The target is the probable calcium-binding protein CML7 from Mesangiospermae: MGGKELSEEQVASMREAFSLFDTDGDGRIAPSELGVLMRSLGGNPTQAQLRDIAAQEKLTAPFDFPRFLDLMRAHLRPEPFDRPLRDAFRVLDKDASGTVSVADLRHVLTSIGEKLEPHEFDEWIREVDVAPDGTIRYDDFIRRIVAK

The starting design is a 64-residue minibinder: SEVESYEAQLDRFIRELRRVHAAERAAGSGRRRGLLRQIKWIVELWIIYLSLQNMLARERRAAQ

The predicted pose of the binder on its target:
Amino acid sequence: MGGKELSEEQVASMREAFSLFDTDGDGRIAPSELGVLMRSLGGNPTQAQLRDIAAQEKLTAPFDFPRFLDLMRAHLRPEPFDRPLRDAFRVLDKDASGTVSVADLRHVLTSIGEKLEPHEFDEWIREVDVAPDGTIRYDDFIRRIVAK
Amino acid sequence: SEVESYEAQLDRFIRELRRVHAAERAAGSGRRRGLLRQIKWIVELWIIYLSLQNMLARERRAAQ
């Protein structure tokens, strides 16, 4: 039997997440939304994992809440993403200070690949606790995801 | 398929971020907005992770 037993509280959270993305109110959500739903519930699926789930479950059409609940029982694995994130931040934190500069982070996020626009970064950084010297403690940031 | 590149994964997460941000603004306040902010934070951290991995991959290639 894949997955874990779900409490009443977990089912209520899953219903709330489901209704968040049921924007048409028709009780069905597109398969392309599965990743965001899993992330809202503490999962951290890769794109490869999402493709594998869709293939295994033959998920080609919009799904209803009972189907979604079965998908979560079988496939939701709340996993810490914190170790890979810490390792990635260490690339910027050469001195092992536990901090990264906002300027360095801005450069990485706005200059590489399919980049955030600068105003998108600036809006996000306003919600972050930035030290007077222009740095952030990245463990604090990572902890926000895990705590919630 | 060609979904393996960090750039392709970043494109998907950045589009997801934009959609969730718009939904957060439309929600106004309350519990719905709180859930959307949580998702936005998670997606932002994926973008940070993938951006740093992409930078590392480019640096390794340049060093060869």

The site is largely helical. Target residues L85, F89, L92, L109, W124 and F141 form a hydrophobic surface, and L20, F21 and V36 form another, with the acidic E114, E120, E123 and E127 also within reach of the binder's two helices. Every effect on binding described here rests on a computed interface score, and neither outcomes nor structures are measured. Swaps always name binder residues, and each mutant is built on and compared with the baseline, the best design so far.

I14W+I48T replaces I14, which lies against target E114, K115 and L116, and I48, which nestles among target F89, L105, L109 and W124. Computed binding goes down sharply, and the model finds no reliable placement for the binder. A small, polar threonine probably suits the hydrophobic surface badly, although the bulky tryptophan may contribute.

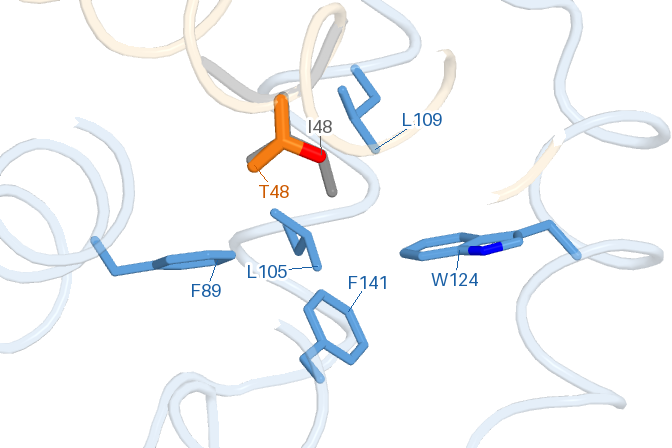
I48T, overlaid on the earlier pose beside target F89, L109 and W124, with the old side chain gray, the new one orange and target residues blue. Throughout, dashed lines are the polar contacts of just the one model drawn; the text counts only contacts that most of the models share.

R31M+I48R changes the same I48 along with R31, the salt-bridge partner of target E16. This mutant is a far poorer predicted binder, again without a dependable pose. Burying a charge is likely costly, and the shared position points to I48 as an anchor, though neither mutant isolates it.

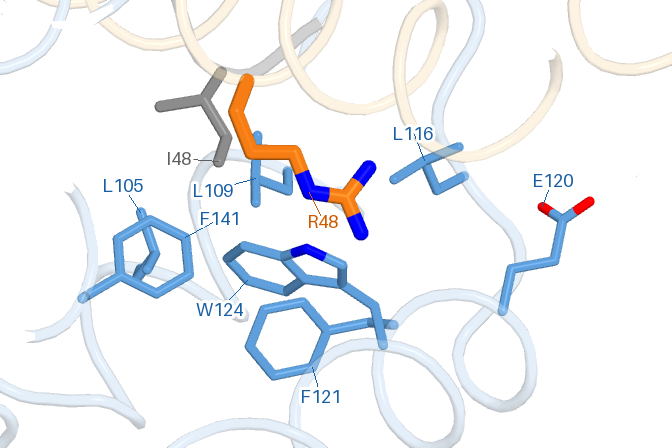
I48R among target L105, L109, W124 and F141.

H21R replaces a first-helix histidine that hydrogen bonds to target E123. Computed binding goes up, and the swap enters the baseline. The arginine forms a salt bridge with target E123 and a hydrogen bond to the backbone of E120, suggesting that a longer, positive side chain suits this acidic patch.

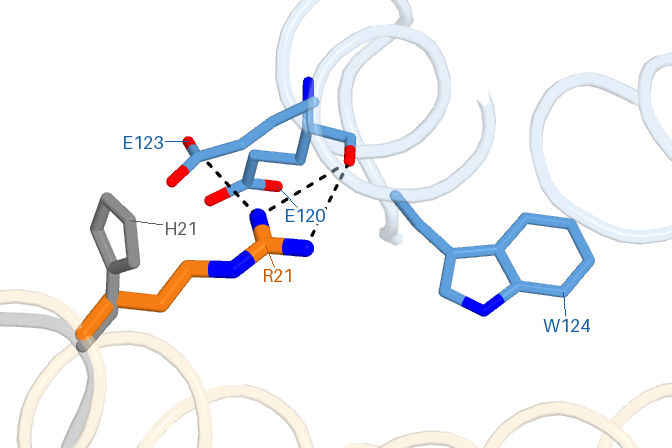
H21R beside target E120, E123 and W124, with the old binder overlaid on the new pose.

R21H+W46F reverses that swap and alters W46, which touches target R39, N44 and F81 and hydrogen bonds to the R39 backbone. The pair is inferior by the score. Phenylalanine keeps those neighbors but cannot donate the bond, while histidine gives up the salt bridge. The reversal alone might explain the decline.

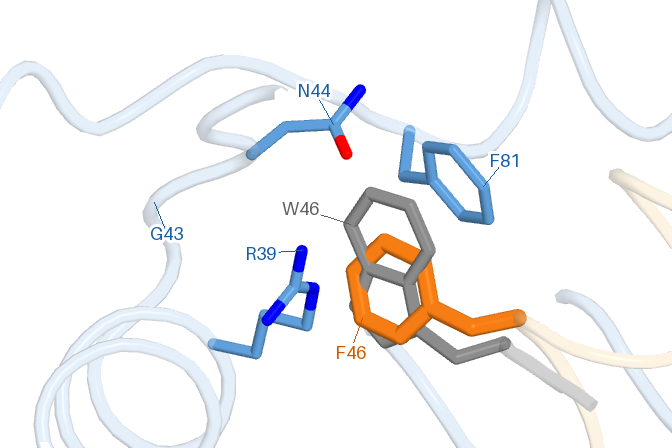
W46F beside target R39, N44 and F81.

Q53R changes a second-helix glutamine that only grazes target A88. By the model, the mutant is less likely to bind. The arginine finds no lasting partner, and the contacts do not explain the drop.

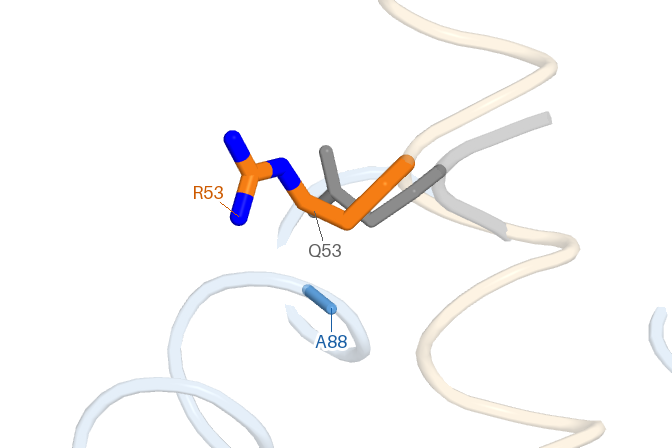
Q53R near target A88.

In E7Y+I39Y, tyrosines replace E7, which brushes target G113, and I39, which rests on target E16 and A17. Computed binding goes down. Y7 hydrogen bonds to the backbone of target I112, and Y39 reaches target F21, V36 and S40. A ring may fit awkwardly despite these new contacts, but the cause is unclear.

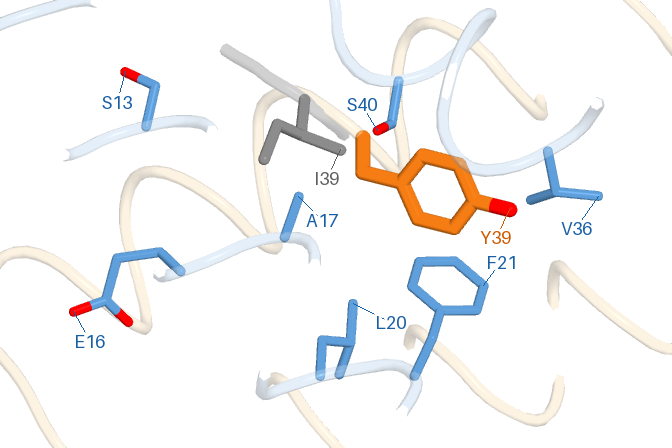
I39Y among target E16, A17, F21, V36 and S40.

L35K+L52F alters L35, next to target A12 and E16, and L52, set among target A88, F89, L92 and V108. The result is a poorer predicted binder. K35 retains only target E16, while F52 keeps its neighbors and adds target L105. Either lost nonpolar contact at 35 or crowding at 52 could be responsible.

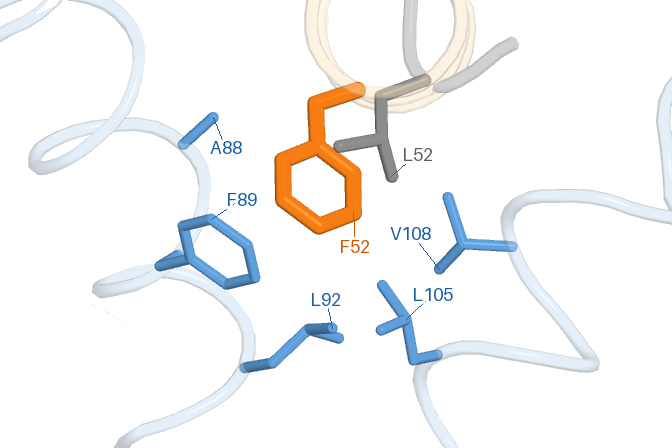
L52F among target A88, F89, L92, L105 and V108.

L45G+L52I changes L52 again, together with L45, which sits against target L85, F141 and I145. Computed binding goes up greatly, and both swaps join the baseline. G45 makes only glancing contact, and I52 meets target A88, V91 and L92. Removing a hydrophobic side chain usually costs packing, but here it may let the helix settle differently, as new contacts from binder R12 and F13 to target Q47 suggest. Neither swap can be credited alone.

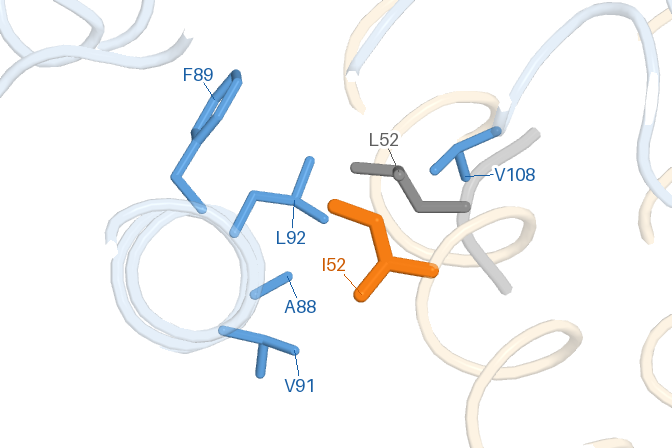
L52I among target A88, F89, V91, L92 and V108.

W41Q removes a tryptophan that hydrogen bonds to target E127 and leans on R144. Computed binding is essentially unchanged, so the baseline stands. Glutamine merely skims target F141, R144 and I145, implying that the large ring is dispensable here.

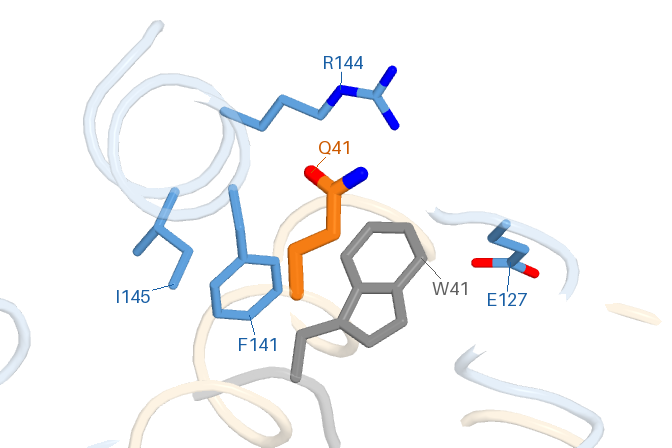
W41Q near target E127, F141, R144 and I145.

Y49V shortens a residue lying against target F81, P84 and L85. The score puts this mutant about level with the baseline. Valine touches target F81, L85 and A88, so a smaller hydrophobic group apparently suffices.

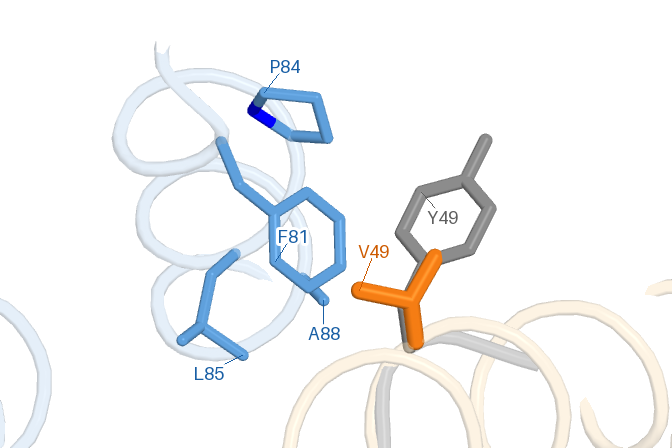
Y49V beside target F81, P84, L85 and A88.

L10D+K40H replaces L10, which has no stable target contact, and K40, which forms a salt bridge with target E127. The mutant is inferior by the score. D10 lightly touches target R51, and H40 brushes target W124 without keeping the bridge. Making the binder more negative plausibly works against it at this acidic site.

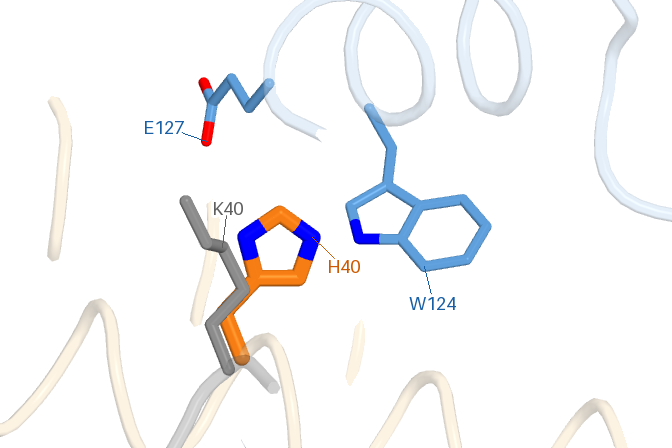
K40H near target W124 and E127.

R32F+R58T removes R32, which contacts target L20 and T23 and bonds to the L20 backbone, and R58, at the fringe of target I112 and G113. Predicted binding holds steady. F32 lies along target E16, S19 and L20, perhaps trading a hydrogen bond for packing, while T58 has no regular partner.

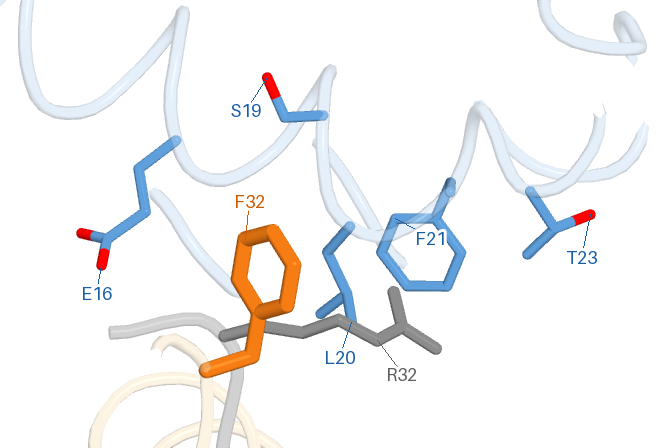
R32F beside target E16, S19, L20 and T23.

W41F+L56E revisits the tryptophan beside target E127 and R144 and changes L56, a neighbor of target V91. By the model, the mutant is about as likely to bind as the baseline. F41 still meets target R144 and E56 still meets target V91, possibly with its charge turned toward solvent.

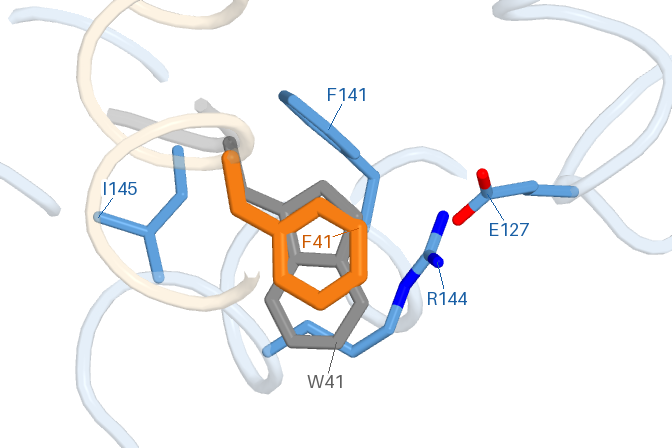
W41F near target E127, F141, R144 and I145.

R12P+E44Y replaces two residues near like charges: R12 touches target Q47 close to R51, and E44 touches target W124 close to E127. Computed binding hardly moves. P12 stays against target Q47, while Y44 contacts target L116 and W124 and bonds to the E120 backbone. Any gain may be offset by proline's tendency to disrupt a helix.

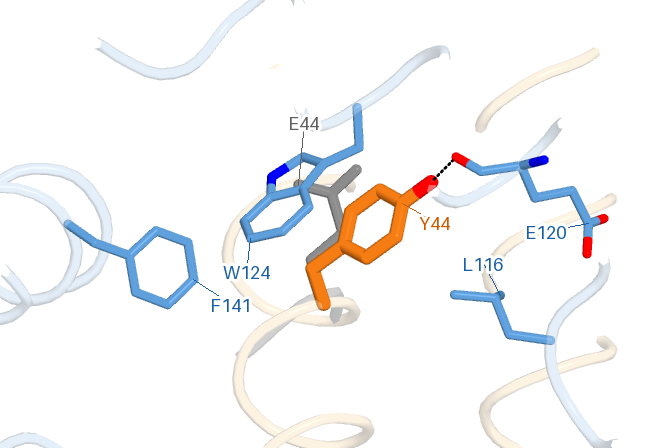
E44Y among target L116, E120, W124 and F141.

D11R+E16L removes two first-helix acids: D11, which lacks a steady partner, and E16, which pairs with target R39 and hydrogen bonds to target Q47. The mutant is a better predicted binder and becomes the baseline. R11 forms a salt bridge with target E114, L16 settles against target L20 and F21, and binder R12 and F13 shift from target Q47 to V36. Charge pairing and hydrophobic contact may together reseat the helix, but their shares cannot be separated.

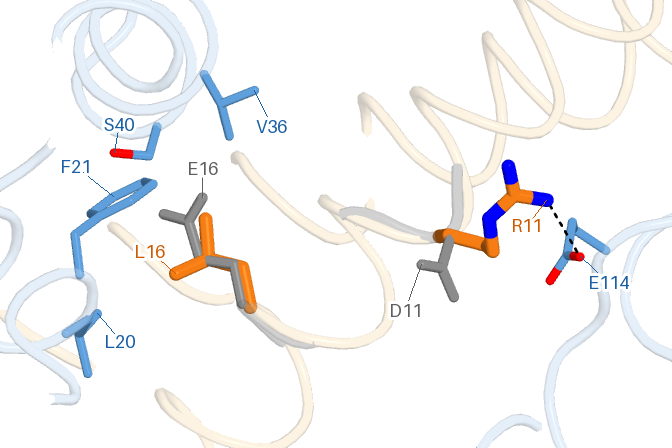
D11R+E16L with target L20, F21, V36 and E114, the old binder overlaid on the new pose.

R12K+V43M changes R12, which now engages target E33, V36 and the S32 backbone, and V43, which just reaches target S40. The score shows no real difference. Lysine loses the backbone bond but preserves the salt bridge to target E33 and the V36 contact, which seems sufficient. M43 remains peripheral.

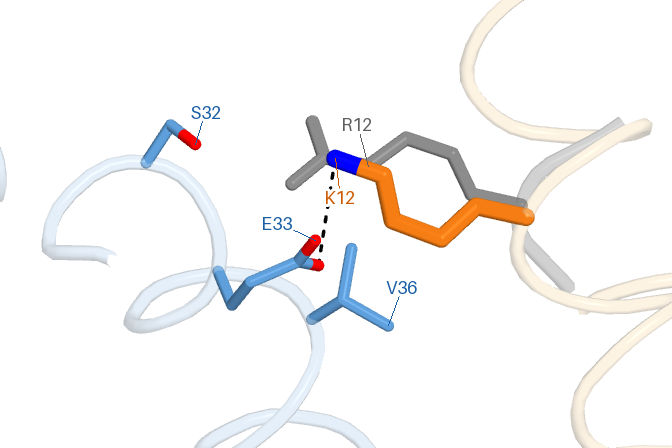
R12K beside target S32, E33 and V36.

R19Y+N54R alters R19, resting on target L20 and T23, and N54, loosely adjoining the target loop from I112 to E114. The mutant is a comparable predicted binder. Y19 keeps only target T23, while R54 bonds to the backbone of target E114, so small gains and losses may cancel.

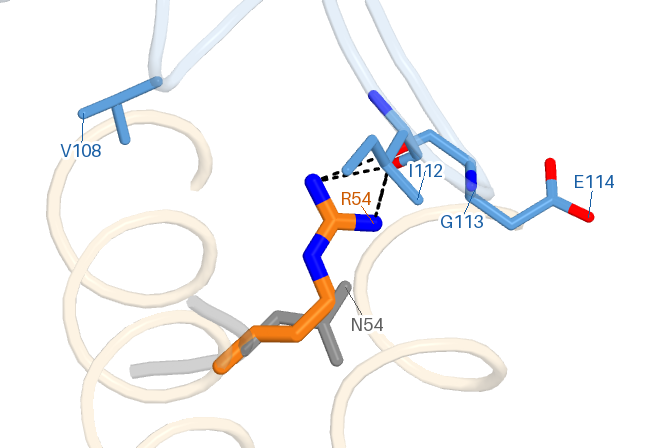
N54R near target I112, G113 and E114.

L35S replaces a leucine spanning target A12, S13 and E16. Computed binding stays much the same. Serine touches only target S13, suggesting that the leucine's wider contact adds little in this baseline.

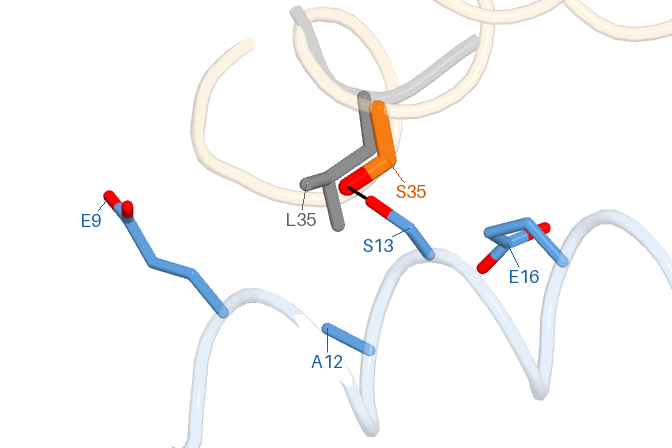
L35S beside target A12, S13 and E16.

The best design in the series carries D11R+E16L+H21R+L45G+L52I and is far superior to the start by the score: SEVESYEAQLRRFIRLLRRVRAAERAAGSGRRRGLLRQIKWIVEGWIIYLSIQNMLARERRAAQ

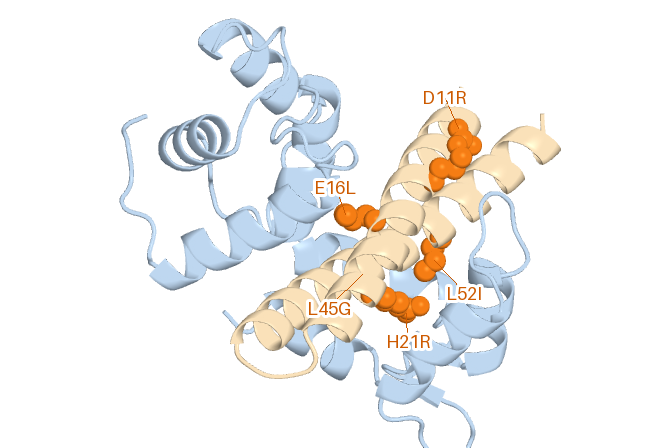
The final complex, with the target pale blue, the binder pale orange and side chains that differ from the start shown as orange spheres.

The predictions favor a binder whose second helix presents a hydrophobic face of moderate bulk. I48 appears central, lying against target L85, F89, L109, W124 and F141. Glycine at 45 and isoleucine at 52 are favored as a pair, with W46 and a tyrosine or valine at 49 covering the region around target F81.

Around this core, the model prefers positive residues facing the target's acids: binder R11 to target E114, binder R21 to target E123 and probably binder K40 to target E127. Of these, only arginine at 21 is tested alone, and R11 comes paired with a leucine at 16 that covers target L20 and F21. Binder positions 35, 41 and 49 each accept a smaller side chain with little predicted change. The predictions argue most strongly against polar or charged residues at 48, although those swaps come with partners. They also disfavor arginine at 53 and, less certainly, aromatic rings at 39 or 52 and an acid at 10 combined with loss of the lysine at 40.